# Designing a minibinder for a Variovorax terrae DUF2628 protein

The target was the DUF2628 domain-containing protein from Variovorax terrae.

Target sequence: MNNTESAQDRPTLSETWKKRFALIDKAGGPDWGHVSTLPFQERVTVCFNLWACLFGPFYYLAKGLWKKAIAYAGLCFVLGLANDYVEAEFGAGNFIFGNGAVLLFPIFANMDYFKKVRLGDNGWW

Starting binder: HPPDSPDGAAERKILRPLLVELKIFVKEYHKNVTPIAKDPIGNAIRAFGFSPSDARTFRSMMAKELVKIKKFLADSIEALDDAIDEIDALN

All structures and binding outcomes here were computed, and none was measured.

## Helix 2 and the connecting loop

Round 1 made L66V in the starting binder, the first template. Leu66, in helix 2, lay against target Leu50. Predicted binding was much weaker, and the complex could not be modelled reliably. Valine is shorter and less suited to helices, so it may have undermined this hydrophobic contact.

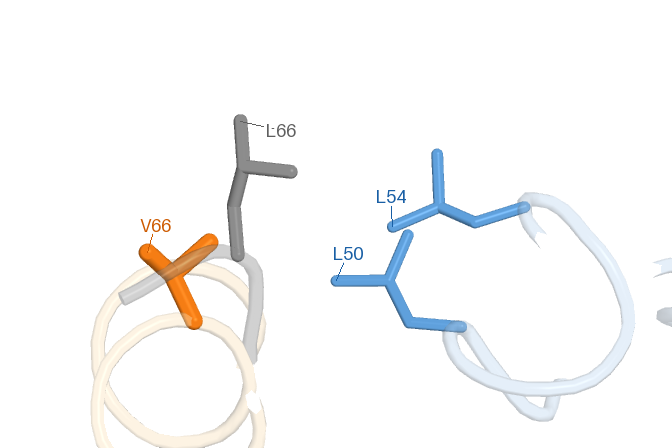
L66V near target Leu50 and Leu54, with the old side chain gray, the new one orange and target residues blue. Dashes in these pictures mark polar contacts in a single prediction; only those that persist from model to model count as bonds in the text.

Round 2 tried F58I in helix 2, where Phe58 met target Phe40, Val44 and Phe48. The variant was a far poorer predicted binder, with no trustworthy placement. Isoleucine kept the hydrophobicity but probably could not span this patch as a broad ring did.

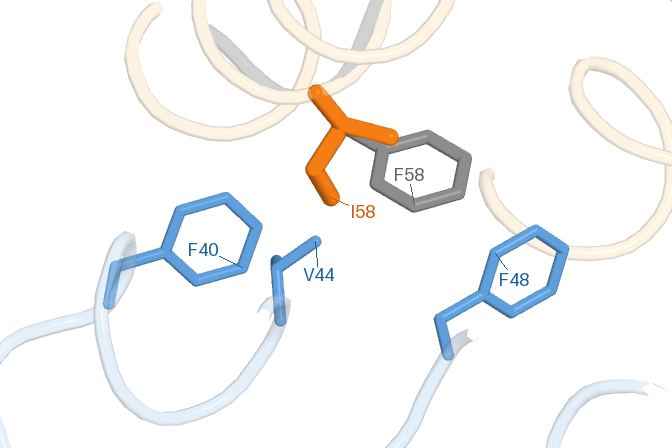
F58I, laid onto the template's pose, with target Phe40, Val44 and Phe48.

Round 3 combined F50L+K68L. Phe50, in the binder's loop, rested on target Phe40, while Lys68 in helix 2 grazed target Trp51. The pair was predicted to diminish binding sharply and left the binder's position uncertain. Losing the ring or the charge could have been responsible.

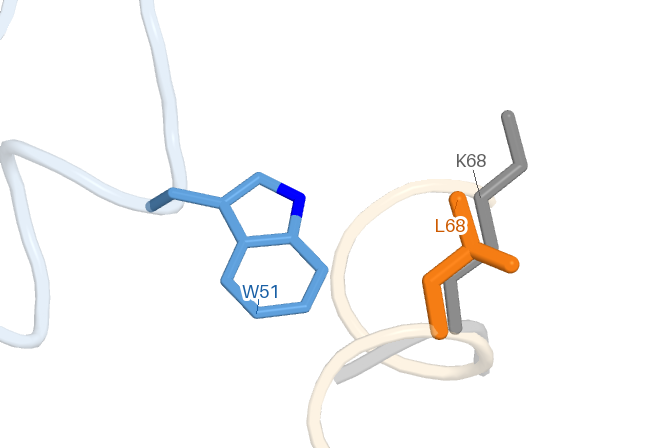
K68L, laid onto the template's pose, beside target Trp51.

## Helix 1 and neighbouring parts of the binder

Round 4 introduced A47F in helix 1, where Ala47 only just reached target Leu103. The modelled interface improved, and this became the template. Phe47 settled against Leu103, its ring probably covering hydrophobic surface that a methyl group had left exposed.

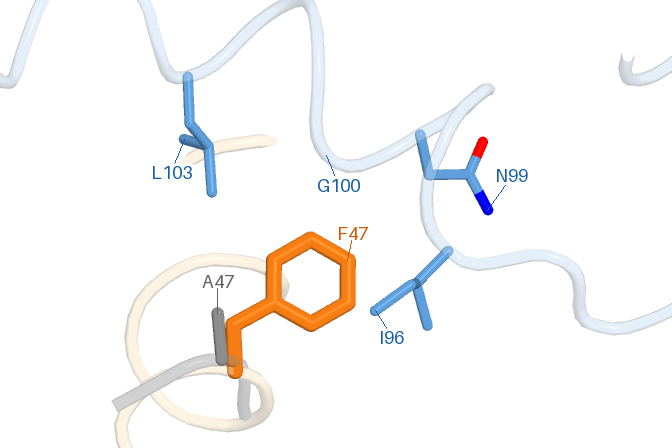
A47F among target Ile96, Asn99, Gly100 and Leu103.

Round 5 paired F47E+F48W in helix 1, replacing the rings that touched target Leu103 and Ile107, respectively. Predicted binding became far weaker. Glu47 merely brushed target Phe95, whereas Trp48 kept Ile107 and added target Phe48. A charge in place of the Leu103 contact was a plausible cause, though tryptophan's bulk could also have mattered.

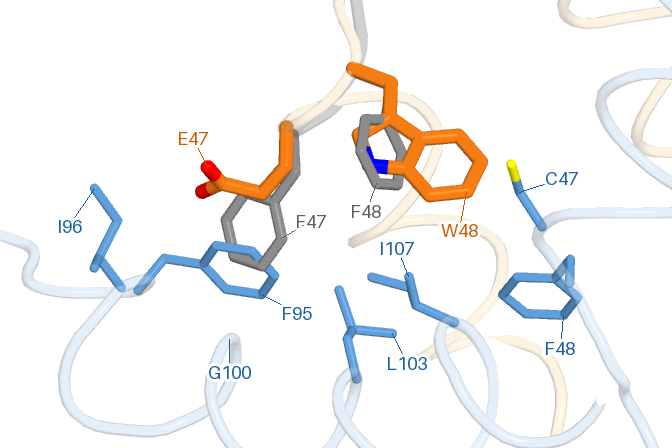
F47E+F48W with target Phe48, Phe95, Leu103 and Ile107.

Round 6 tested F50L+I69W. Binder Phe50 touched target Phe40, and Ile69 in helix 2 nestled among target Leu50, Trp51, Leu54 and Phe55. The mutations were expected to hurt greatly, and no dependable complex emerged. Tryptophan may have overfilled that site, but F50L had also been part of round 3's loss, so the cause stayed open.

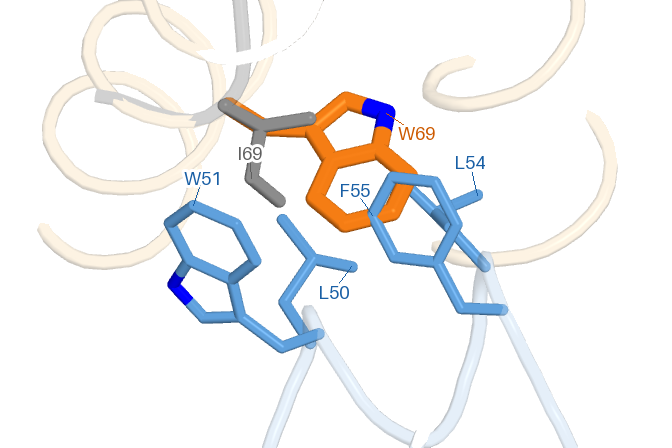
I69W, laid onto the template's pose, with target Leu50, Trp51, Leu54 and Phe55.

Round 7 brought P40H+F50V. Pro40 in helix 1 contacted target Cys53, and binder Phe50 contacted target Phe40. The result was a better predicted binder and became the template. His40 kept Cys53 and reached target Val102, Val50 still met Phe40, and binder Val33 gained target Leu54. Removing a proline may have relaxed the helix, although neither mutation was tested alone.

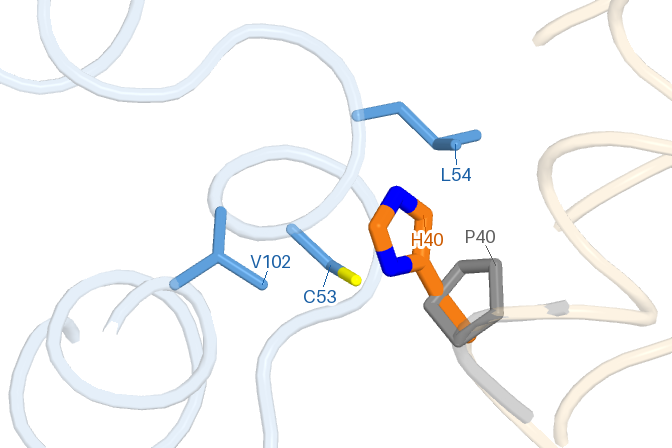
P40H beside target Cys53, Leu54 and Val102.

Round 8 made G42N at a helix 1 position with no lasting target contact. Predicted binding was essentially unchanged, and the template stayed. Asn42 did not engage the target either, and the loss of binder Val33's contact with target Leu54 seemed to cost little.

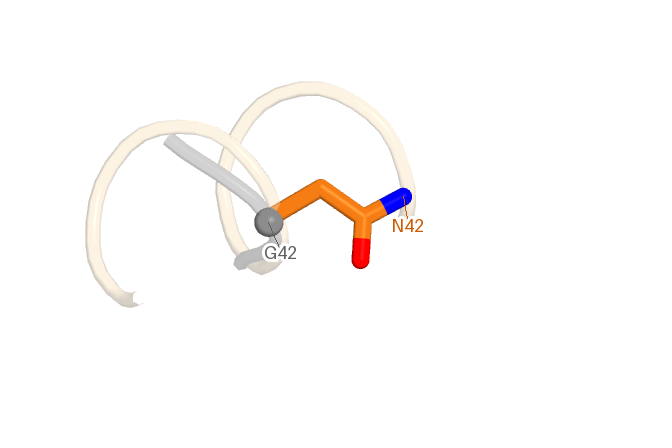
G42N, with no target residue close enough to draw.

Round 9 joined N43D+L73P. Asn43 in helix 1 had no regular partner on the target, while Leu73 in helix 2 leaned on target Phe55. The modelled interface deteriorated severely. Neither new residue held a target contact, binder Phe72 lost Phe55, and binder Glu65 lost its hydrogen bond to target Trp51. Proline probably distorted helix 2, though a contribution from Asp43 could not be excluded.

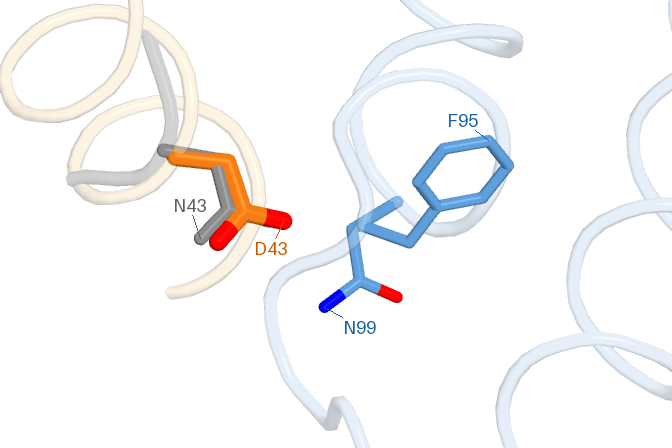
N43D near target Phe95 and Asn99.

Round 10 tried A44P in helix 1, where Ala44 now touched target Leu103. This was predicted to diminish binding greatly. Pro44 met both Leu103 and target Phe48, but binder Val33 lost target Leu54 and binder Phe47 lost Leu103. Lacking a backbone NH, proline may have bent the helix and displaced its neighbours.

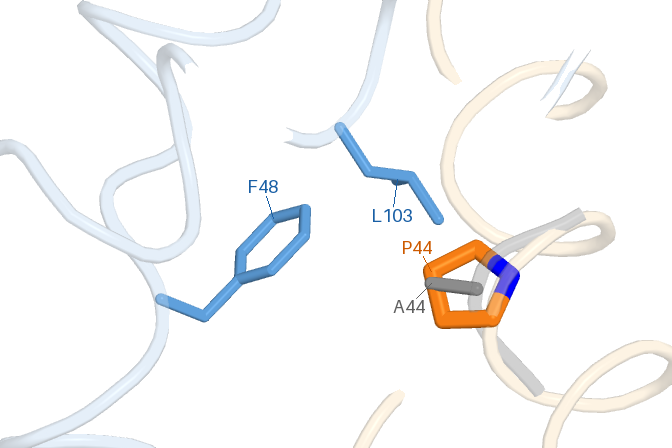
A44P with target Phe48 and Leu103.

Round 11 combined R46M+F48Y in helix 1. Arg46 made no persistent target contact, and binder Phe48 lay on target Ile107. Predicted binding was weaker. Met46 stayed clear of the target and Tyr48 retained Ile107, but binder Phe47 lost a contact it had with target Ile96. The added hydroxyl or the missing charge might have shifted the helix end.

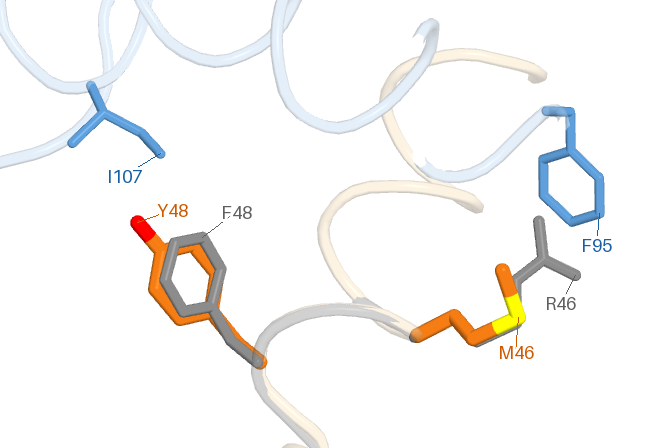
R46M+F48Y near target Phe95 and Ile107.

## The helix 2 face and outlying positions

Round 12 tested D54E+M61E in helix 2. Asp54 touched target Phe40, and Met61 stretched across target Gln41 and Val44. The pair was expected to hurt binding. Glu54 kept Phe40 and formed a salt bridge with target Arg43, while Glu61 hydrogen-bonded to Gln41 but lost Val44. The new polar bonds may not have repaid the cost of stripping water from charges and giving up a hydrophobic contact.

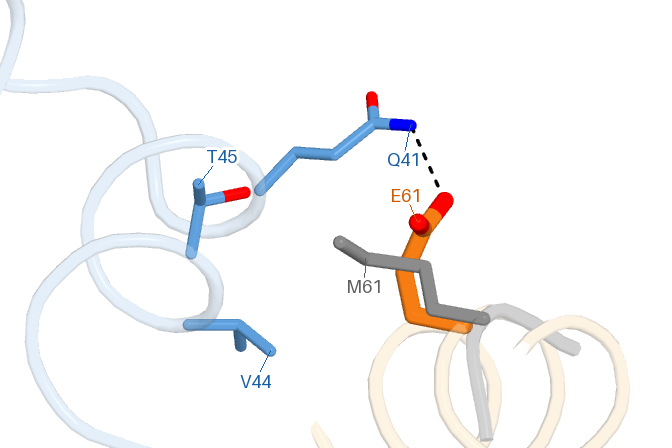
M61E with target Gln41, Val44 and Thr45.

Round 13 made M62Y+I69K in helix 2. Met62 contacted target Phe48 and Leu50, and Ile69 sat in the target cluster of Leu50, Trp51, Leu54 and Phe55. A far poorer predicted binder resulted, without a credible binding arrangement. Either a rigid ring replacing flexible methionine or a charge entering the cluster could have spoiled the fit.

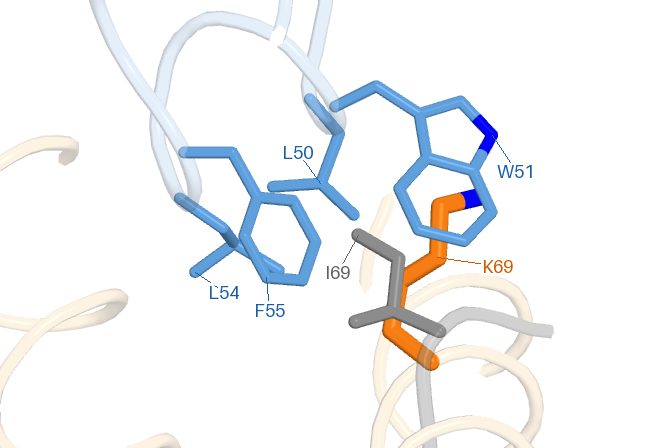
I69K with target Leu50, Trp51, Leu54 and Phe55.

Round 14 introduced P6R near the start of helix 1, where Pro6 had no sustained target contact. The mutation was predicted to boost binding and was carried into the template. Arg6 did not engage the target, and binder Phe47 lost target Ile96, so the contacts did not explain the gain. An effect on the binder's own fold or charge was possible.

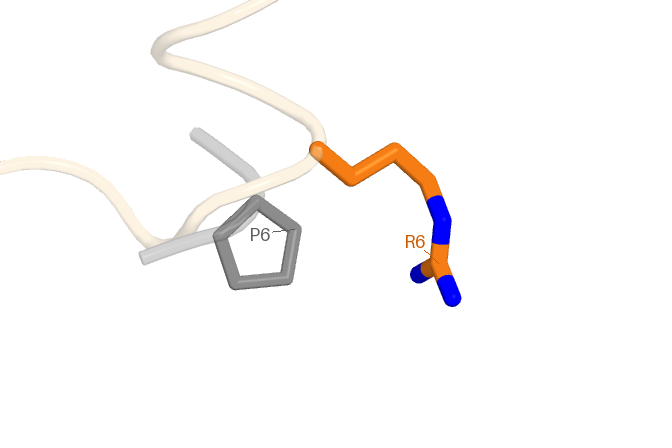
P6R, with no target residue near enough to show.

Round 15 paired F48M+T57E. Binder Phe48 touched target Ile107, and Thr57 in helix 2 touched target Phe40 and Gln41. The modelled interface was about as good as before, so the template was retained. Met48 made no consistent target contact, and Glu57 kept only Phe40. The Ile107 and Gln41 contacts at these positions were perhaps dispensable, unless the mutations offset each other.

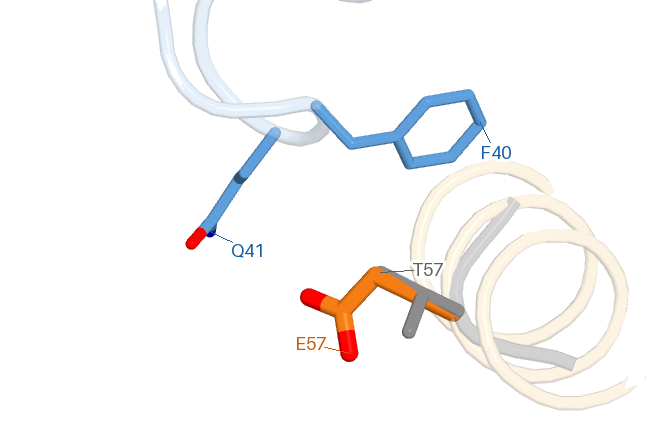
T57E beside target Phe40 and Gln41.

Round 16 tried M61I+E65D in helix 2. Met61 covered target Gln41 and Val44, while Glu65 lay along target Leu50 and hydrogen-bonded to target Trp51. Predicted binding was much weaker, and the models gave no reliable placement. Both replacements had less reach and suited a helix less well, so either might have been responsible.

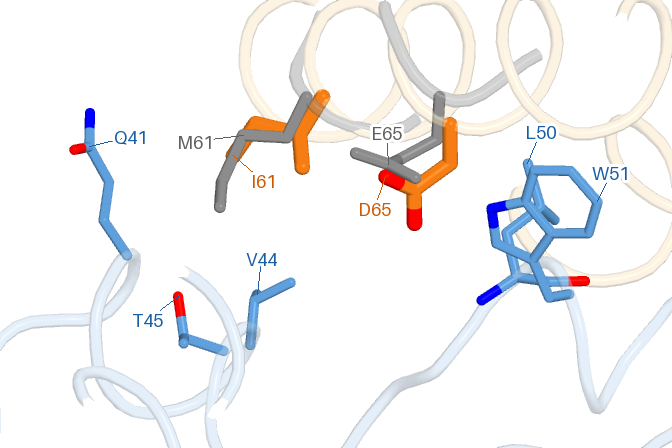
M61I+E65D, laid onto the template's pose, with target Gln41, Val44, Leu50 and Trp51.

Round 17 made I69E alone, at the residue touching target Leu50, Trp51, Leu54 and Phe55. The modelled interface deteriorated markedly. Glu69 kept Leu50 and Trp51 and hydrogen-bonded to the latter, including its backbone, but lost Leu54 and Phe55. Binder Glu65 lost its bond to Trp51 and binder Phe72 lost Phe55, although binder Ala44 gained target Leu103. Together with the tryptophan and lysine variants, this suggested a site suited to a medium-sized hydrophobic residue.

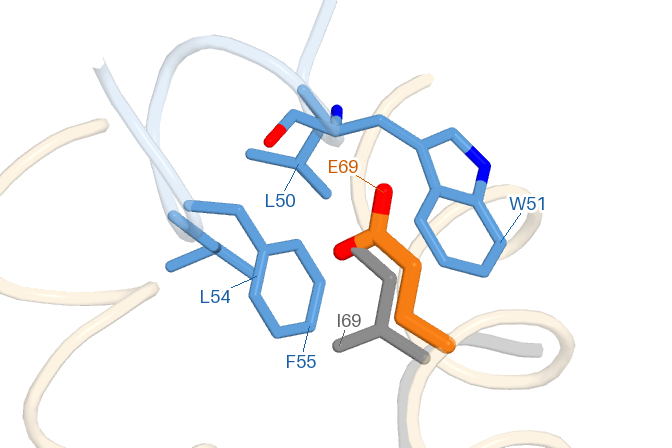
I69E among target Leu50, Trp51, Leu54 and Phe55.

Round 18 tested V50Y in the loop, where Val50 met target Phe40. Predicted binding hardly changed, and the template stood. Tyr50 also rested on Phe40, suggesting room for either a small branched side chain or a ring.

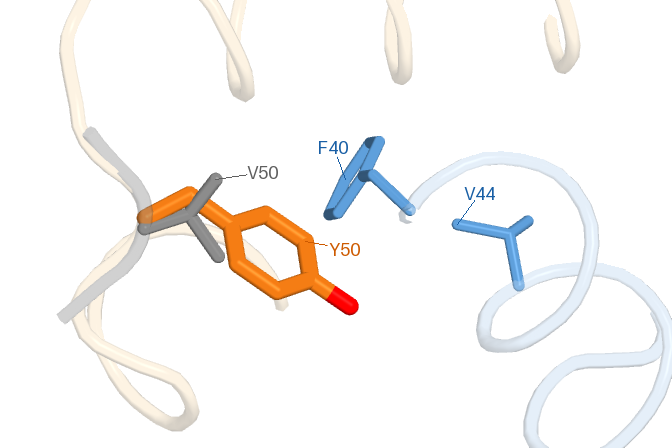
V50Y near target Phe40 and Val44.

## The interface as a whole

The best design was the round 14 template, carrying P6R+P40H+A47F+F50V. It was a far better predicted binder than the start, with a confidently modelled interface.

Final binder: HPPDSRDGAAERKILRPLLVELKIFVKEYHKNVTPIAKDHIGNAIRFFGVSPSDARTFRSMMAKELVKIKKFLADSIEALDDAIDEIDALN

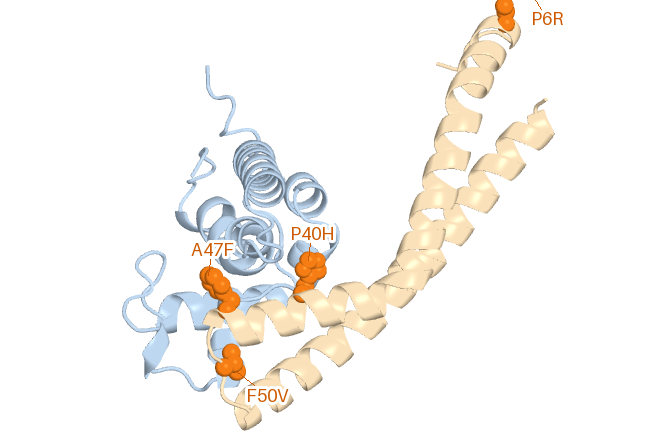
The final complex, with the target pale blue, the binder pale orange and side chains that differ from the start as orange spheres.

The predictions favored a largely hydrophobic face built from two intact helices. On binder helix 2, they favored an aromatic ring at 58 for target Phe40, Val44 and Phe48, leucine over valine at 66, and isoleucine at 69 for target Leu50, Trp51, Leu54 and Phe55. Binder Phe72 and Leu73 added cover on Phe55. The long side chains of binder Met61, Met62 and Glu65, the last hydrogen-bonded to target Trp51, seemed worth keeping, though they were only changed in paired mutations.

On binder helix 1, the predictions favored phenylalanine at 47 against target Leu103 and alanine over proline at 44. Binder Tyr29, Val33 and Ala37 lined target Leu54, with Tyr29 bonding to its backbone, and His40, gained together with Val50, met target Cys53. Arginine at binder position 6 was favored for unclear reasons, while position 42 tolerated asparagine and position 50 took valine or tyrosine.

The predictions argued against new prolines within the contacting helices, smaller side chains at 58 and 66, and charges on hydrophobic patches, even when those charges made new hydrogen bonds.